Refining a nanobody against a liver fatty acid-binding protein

The target was the liver fatty acid-binding protein of a cartilaginous fish, one of a family that carries lipids inside a barrel of strands capped by helices.

Target sequence: MGISIKEKYSLVCYLSLLHCTDQTFIVMAFNGKYELENQDNFGPFMKALGLSDEMIEKGNDLKSVSEIVQNGNHFKITVTTGTKVLTNEFIVGQETDVQTPTGAKMKAIINLEGTNKLVLKAENVTSITELTGDRLVNTMTIGNIVYTRQSKKIC

The site spanned the helices and the largely hydrophobic strand surfaces beside them. The binder, a 124-residue nanobody, reached the strands mainly through CDR3, while CDR2 lay against the helices.

Starting nanobody: QVQLVESGGGLVQPGGSLRLSCAASGFTLDALNMAWFRQAPGKEREGVSWLLGDDGTTTYVDSVKDRFTISRHNANNTVYLQMNMLKPEDTAIYYCAAYDLFIDTLFLIFKKYWGQGTQVTVSS

Predicted starting complex, target first:
Amino acid sequence: MGISIKEKYSLVCYLSLLHCTDQTFIVMAFNGKYELENQDNFGPFMKALGLSDEMIEKGNDLKSVSEIVQNGNHFKITVTTGTKVLTNEFIVGQETDVQTPTGAKMKAIINLEGTNKLVLKAENVTSITELTGDRLVNTMTIGNIVYTRQSKKIC
Amino acid sequence: QVQLVESGGGLVQPGGSLRLSCAASGFTLDALNMAWFRQAPGKEREGVSWLLGDDGTTTYVDSVKDRFTISRHNANNTVYLQMNMLKPEDTAIYYCAAYDLFIDTLFLIFKKYWGQGTQVTVSS
């Protein structure tokens, strides 16, 4: 051993402190894979969007899995619902093109509040996604109708 | 850009038939969900019939089931609403709509496009 125990311990603490300070701007809180656990007001919310009762019934029981890769303000979100897969990337606070399943694009700005809340406002819809423990809670609002989705981290 | 142009409305007697057309441009018909809405005088716009883009599933509000048929013809990029056994309460402006809906943990992608409408009047 070329370094004394005291020097070896001090070096490890110093490097750990450097990694902590160097990584304070790199937030990874949302990283993970999340499975839809439950939802509330799906039917009324979809009716407000103009969907038929049969389309609502078809969509109500589909499993949804979201994979989030966060590196600081950069997010990559891949959602699998039934057989459909959609991937979107954005940087917090910057206008981005959100791609739809049909290939159409729409412009959006997603903001991060603190380390655990993403906020998107578009036209008459507000979407808020909050990380609470091992759960993601997404709340979407149109007028008086509040639709809530809760997903559990599975890895 | 997405455009929807309706045609085929008119005046018809009770029990008669009309076929509405919705010519679409700026997208292929199987890329979006299609729908017909109507707005009667003094009332809010209501859905009438839907056609899903991905699997072709059709649905109808109960008041028009077995009387109205939604269909598409991909070669001319047109959606139709065949209306049979028309009643005075079917009197309305009929609108073609196209929409895209996807929901994930952060994004609600909902885009709806409207045509300008076509008048259907059912009276003696």

Residues are numbered sequentially along each chain, not by an antibody scheme. All structures and changes in binding were computed, and none was measured. Each mutant was made from the best nanobody so far, called the working design, and compared with it.

With D to E at position 100, in CDR3, predicted binding was comparable. The longer acid kept the hydrogen bonds to target T100 and T102 and added one to the backbone of T102. An extra hydrogen bond evidently need not bring a gain, and the starting nanobody remained the working design.

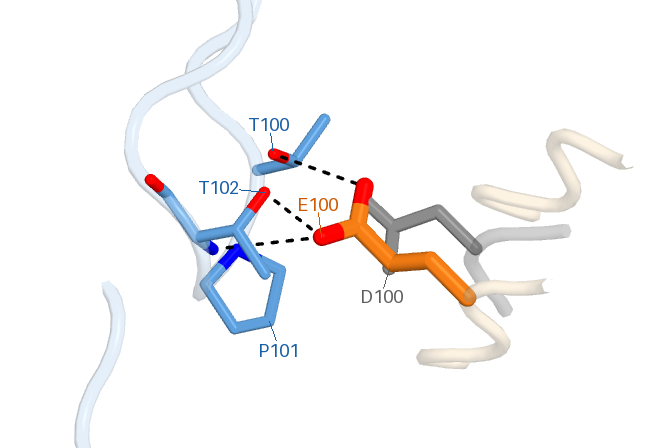
D to E at position 100 beside target T100, P101 and T102, with the old side chain gray, the new one orange and target residues blue. In every panel, a dashed line is a polar contact in that particular model; the discussion ignores those that don't recur across predictions.

Judged against the working design, F to Y at position 102 with T to H at 105 conferred improved predicted binding. In CDR3, Y102 stayed against target L86 but traded V79 and P101 for V98 and T100. T105 had offered a backbone hydrogen bond to target T129, whereas H105 settled among target Y34, E35, L36, S64, V65, S66 and S151, hydrogen bonding to L36 and S66. Histidine's polar ring plausibly suited this partly polar patch, although neither substitution was tested alone. Both were carried forward.

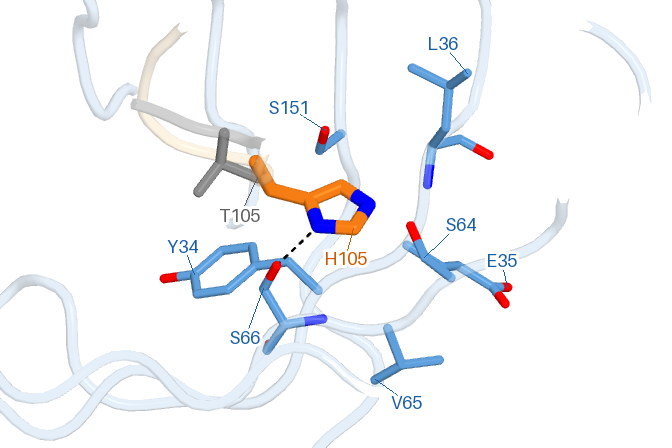
T to H at position 105, with target Y34, E35, L36, S64, V65, S66 and S151.

Our calculations indicated that combining D to L at position 30, D to L at 55 and K to Y at 111 strongly disfavored complex formation. The mutant could not be placed reliably on the target. D30 in CDR1 had only grazed target T102, but D55 in CDR2 and K111 in CDR3 had formed salt bridges with target K58 and E123. Removing those charges may explain why the mutant was set aside.

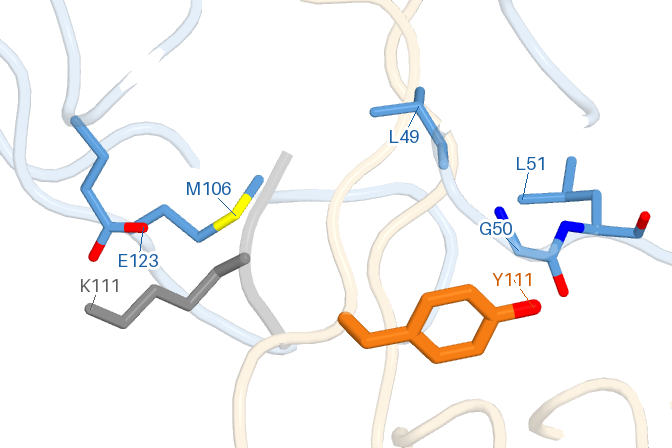
K to Y at position 111, overlaid on the earlier design's pose, with target L49, G50, L51, M106 and E123.

Introducing D to Q at position 30, L to P at 101 and D to N at 104 sharply lowered predicted affinity. Again no dependable pose emerged. L101 had touched target M46, and D104 had met target I77 while making a backbone hydrogen bond to R149. Proline restricts the backbone and may have distorted CDR3, but the cause was not isolated. The working design stood.

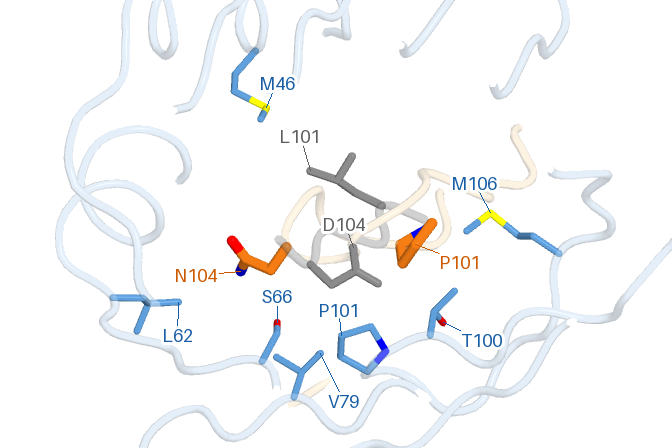
D to N at position 104 and L to P at 101, overlaid on the earlier design's pose, near target M46, V79, T100 and P101.

With W to S at position 50 and I to E at 103, the target was expected to be held more weakly. W50 in CDR2 had covered target S52 and M55 and hydrogen bonded to the backbone of G50, while serine merely brushed S52. E103 turned a marginal contact with target R149 into a salt bridge, which apparently could not make up for the missing ring. Neither was kept.

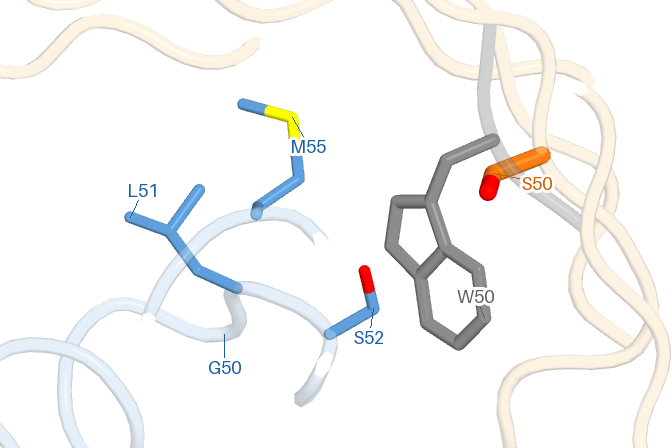
W to S at position 50, with target G50, L51, S52 and M55.

The computed outcome for L to I at position 106, F to I at 107 and L to P at 108 was a loss. These CDR3 residues sat on a broad hydrophobic surface. I106 gave up target F30 and L136, along with backbone hydrogen bonds to T129 and N138. I107 lost target I110 and L120, and P108 lost F45. Despite some new contacts, staying nonpolar was not enough, suggesting that shape mattered too. The mutant was dropped.

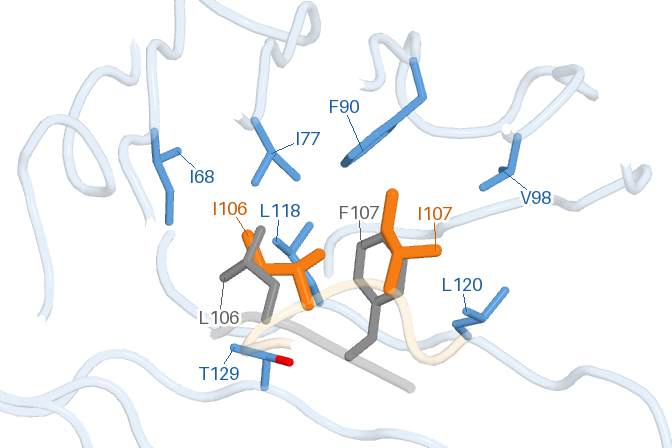
L to I at position 106 and F to I at 107, near target I68, I77, F90, V98, L118 and L120.

With D to I at position 100 and L to K at 106, binding was predicted to be far poorer. No convincing complex was obtained, so the working design stayed. Isoleucine could not supply the acid's hydrogen bonds to target T100 and T102. Lysine would have brought a charge among target F30, I68, I77, L118 and L136, probably at a high cost in lost water contact.

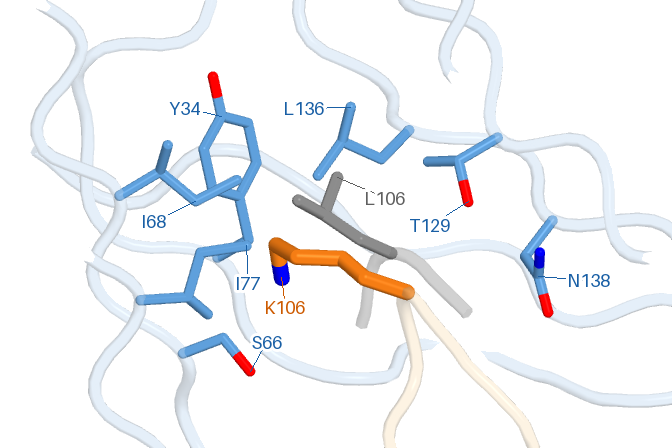
L to K at position 106, near target I68, I77, T129, L136 and N138.

Relative to the working design, D to G at position 54 with L to M at 106 conferred diminished predicted binding. Glycine removed the CDR2 salt bridge to target K84. Methionine preserved the backbone hydrogen bonds but missed target F30 and L136. Either loss could have been responsible, and neither substitution was retained.

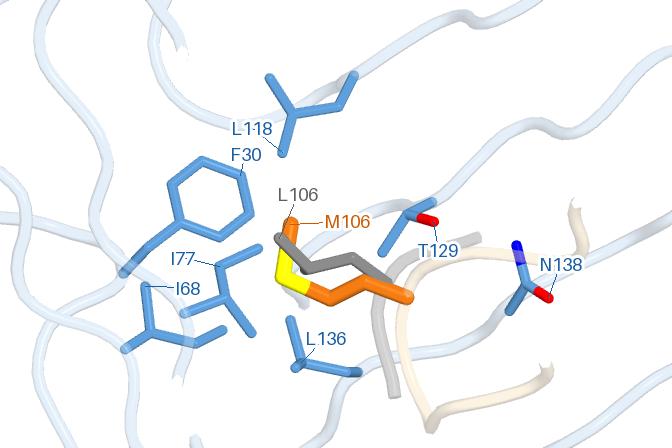
L to M at position 106, with target F30, I68, I77, L118, T129, L136 and N138.

The calculations indicated that L to D at position 52, I to L at 109 and F to Y at 110 together favored complex formation. L52 in CDR2 had rested against target M55 and K58, and aspartate instead paired with that lysine's charge. In CDR3, L109 kept target V98 and L120 but left M106, while Y110 added V125 to the existing L49 contact. Charge matching and a closer hydrophobic fit could each have helped. All three entered the working design.

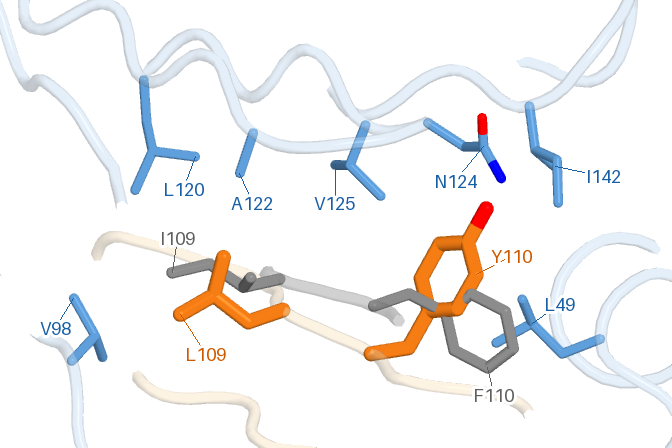
I to L at position 109 and F to Y at 110, near target L49, V98, L120, N124 and V125.

Introducing L to I at position 101 raised the modelled affinity. Leucine had by then only skimmed target M46, L49, L51 and P101, whereas isoleucine made firm contact with L51. Branching closer to the backbone seemed to put its bulk where the helix could use it. This lone substitution was carried forward.

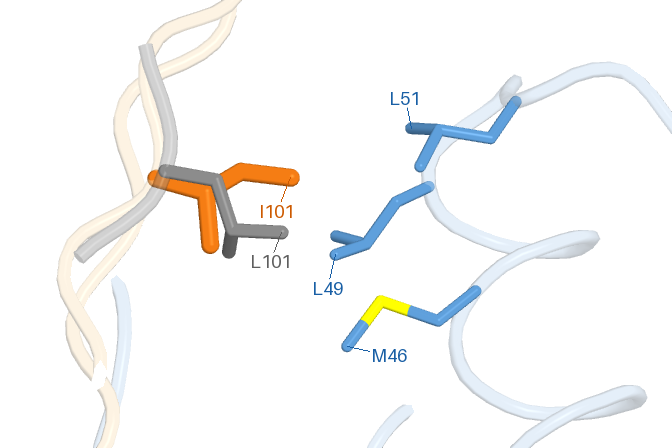
L to I at position 101, with target M46, L49 and L51.

With Y to F at position 99, L to F at 108 and K to R at 111, the target was expected to be held more tightly. F99 still lay against target G50 and L51, without tyrosine's hydrogen bond to G50. F108 kept target F45 and M140 and also reached M46 and L49. R111 preserved the salt bridge to target E123 but left M106. Better filling by the ring at 108 was a plausible, unisolated explanation. This mutant became the working design.

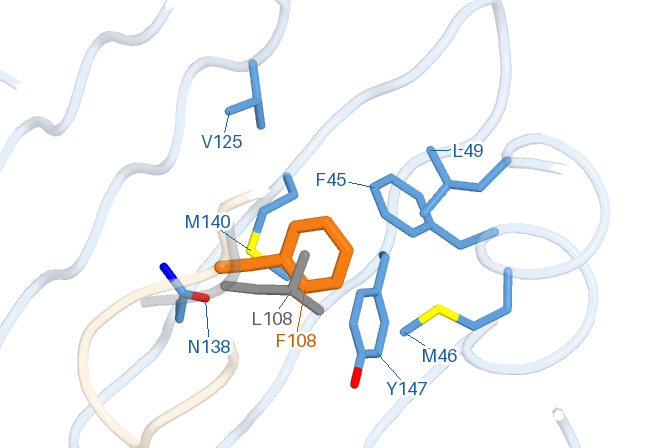
L to F at position 108, near target F45, M46, L49 and M140.

For D to G at position 104, H to D at 105 and L to V at 106, the computed outcome was a large loss. Glycine nearly abandoned target V79 and lost I77. D105 bonded to target S66, S151 and R149, but surrendered histidine's contacts along Y34 to L36. Valine fell short of target F30, I68 and L136. A new salt bridge to R149 again failed to rescue a mutant with reduced packing, and it was discarded.

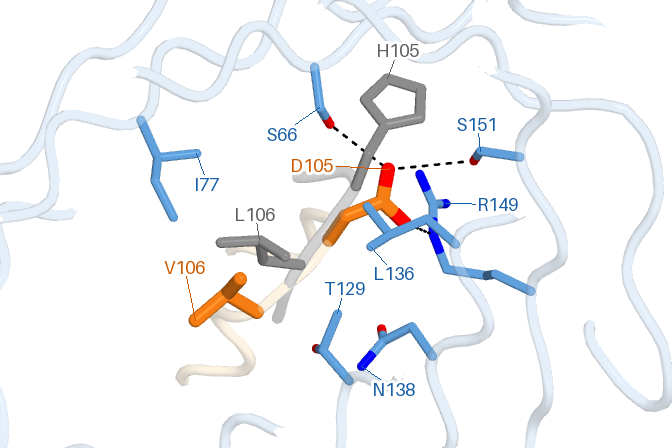
H to D at position 105 and L to V at 106, near target S66, I77, L136, R149 and S151.

With L to I at position 106 alone, binding was predicted to be poorer. Isoleucine kept the backbone hydrogen bonds to target T129 and N138 and gained S66, but lost F30 and L118. Elsewhere, binder D100 let go of target T100. The swap that had helped at 101 hurt here, probably because this pocket matched leucine's more distant branch. L106 stayed.

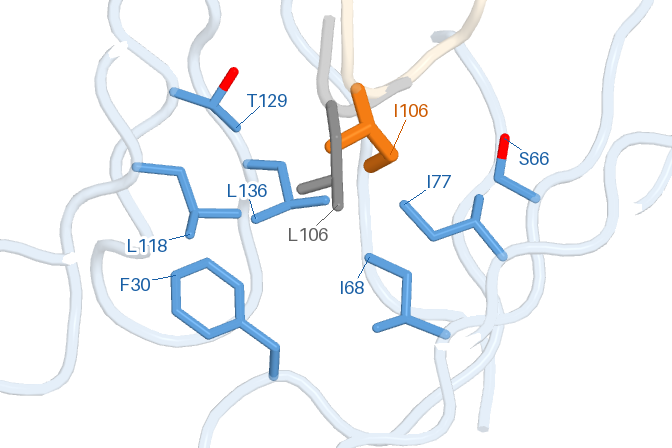
L to I at position 106, near target F30, I68, I77, L118 and L136.

Against the working design, L to N at position 106, F to S at 107 and R to N at 111 conferred greatly diminished predicted binding. N106 lost target F30, I68 and L136, and S107 withdrew from I77, F90, I110 and L118. N111 exchanged the salt bridge to target E123 for contact with M106. Small polar residues presumably left the hydrophobic surface poorly covered, and none was adopted.

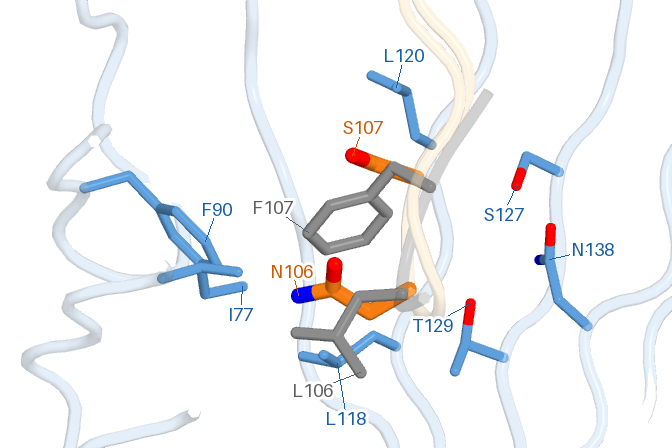
L to N at position 106 and F to S at 107, near target I77, F90, L118 and L120.

Our calculations indicated that L to F at position 109 strongly disfavored complex formation. Leucine had nestled among target V98, M106, A108 and L120. Phenylalanine retained only M106 and shifted toward T100, while other CDR3 contacts rearranged. The ring was probably too bulky for this recess, so leucine was kept.

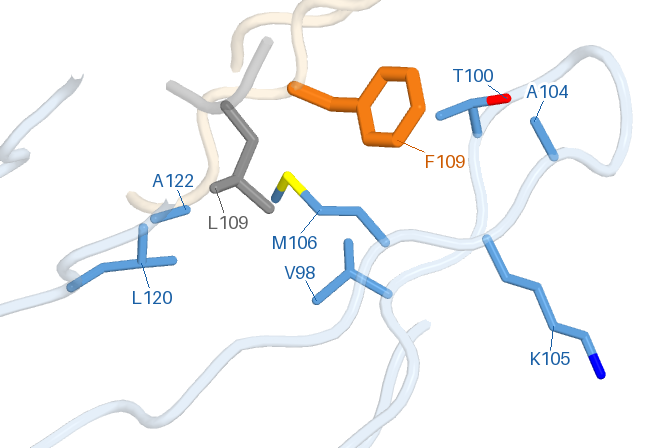
L to F at position 109, near target V98, T100, M106 and L120.

Introducing W to Y at position 50, T to E at 57 and L to S at 106 greatly lowered predicted affinity. Y50 held target M55 but lost L51, S52 and the hydrogen bond to G50. E57, like threonine, scarcely met target K58 and formed no salt bridge. S106 kept only a backbone hydrogen bond to target T129. Weakening two anchors at once likely explained the result, and the working design was unchanged.

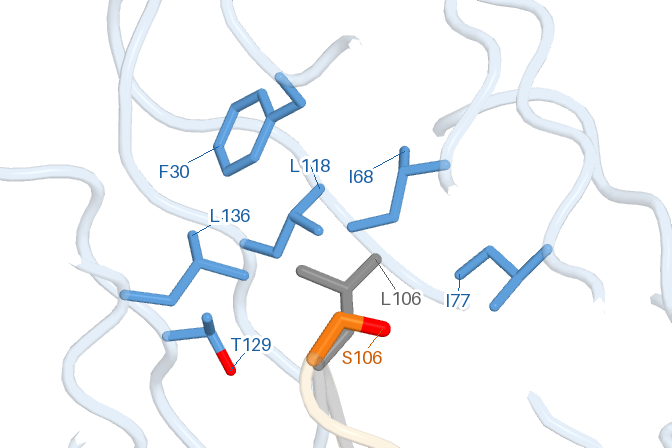
L to S at position 106, with target F30, I68, I77, L118, T129 and L136.

With T to I at position 58, Y to R at 110 and K to N at 112, the target was expected to be held far more weakly. I58 in CDR2 added only a glancing contact with target E54. R110 stayed on target L49 and hydrogen bonded to N124 but lost V125, and N112 lacked lysine's hydrogen bond to the backbone of L49. These changes did not clearly account for so large a drop. The mutant was rejected.

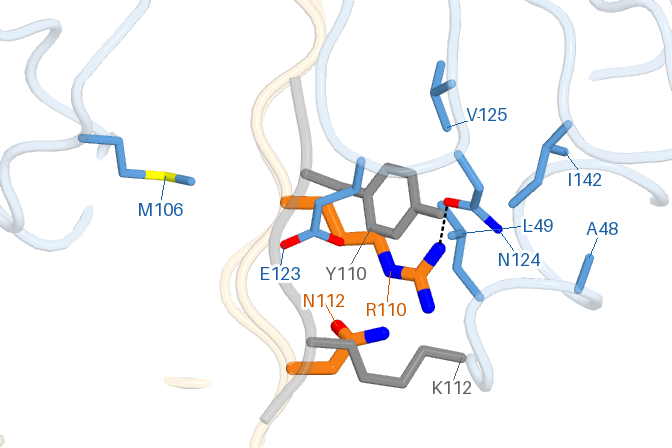
Y to R at position 110 and K to N at 112, near target L49, N124 and V125.

The best design overall was therefore the working design that arose with F99, F108 and R111. It also carried D52, I101, Y102, H105, L109 and Y110, and was predicted to bind far better than the starting nanobody.

Final nanobody: QVQLVESGGGLVQPGGSLRLSCAASGFTLDALNMAWFRQAPGKEREGVSWLDGDDGTTTYVDSVKDRFTISRHNANNTVYLQMNMLKPEDTAIYYCAAFDIYIDHLFFLYRKYWGQGTQVTVSS

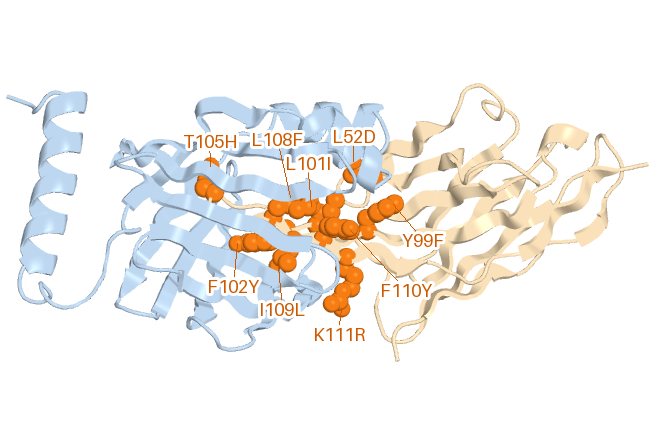
The whole final complex, with the target pale blue, the binder pale orange and side chains that differ from the start as orange spheres.

For this target, the predictions favored a CDR3 with closely fitted hydrophobic side chains. The clearest preferences, each tested alone, were isoleucine at 101 against target L51, leucine at 106 between target F30 and L118, and leucine at 109 beside target V98 and L120. Combined substitutions supported aromatic rings at 99, 102, 107, 108 and 110, histidine at 105 near target L36 and S66, and tryptophan at 50 over the helices.

Around that core, the predictions favored acids at 52, 54 and 55 facing target K58 and K84, an acid at 100 near target T100, a basic residue at 111 for target E123, and lysine at 112 for the backbone of target L49. They argued against small, polar or charged residues in the hydrophobic core, a ring at 109, and trading broad packing for a salt bridge. Proline in CDR3 also appeared only in mutants that fared worse.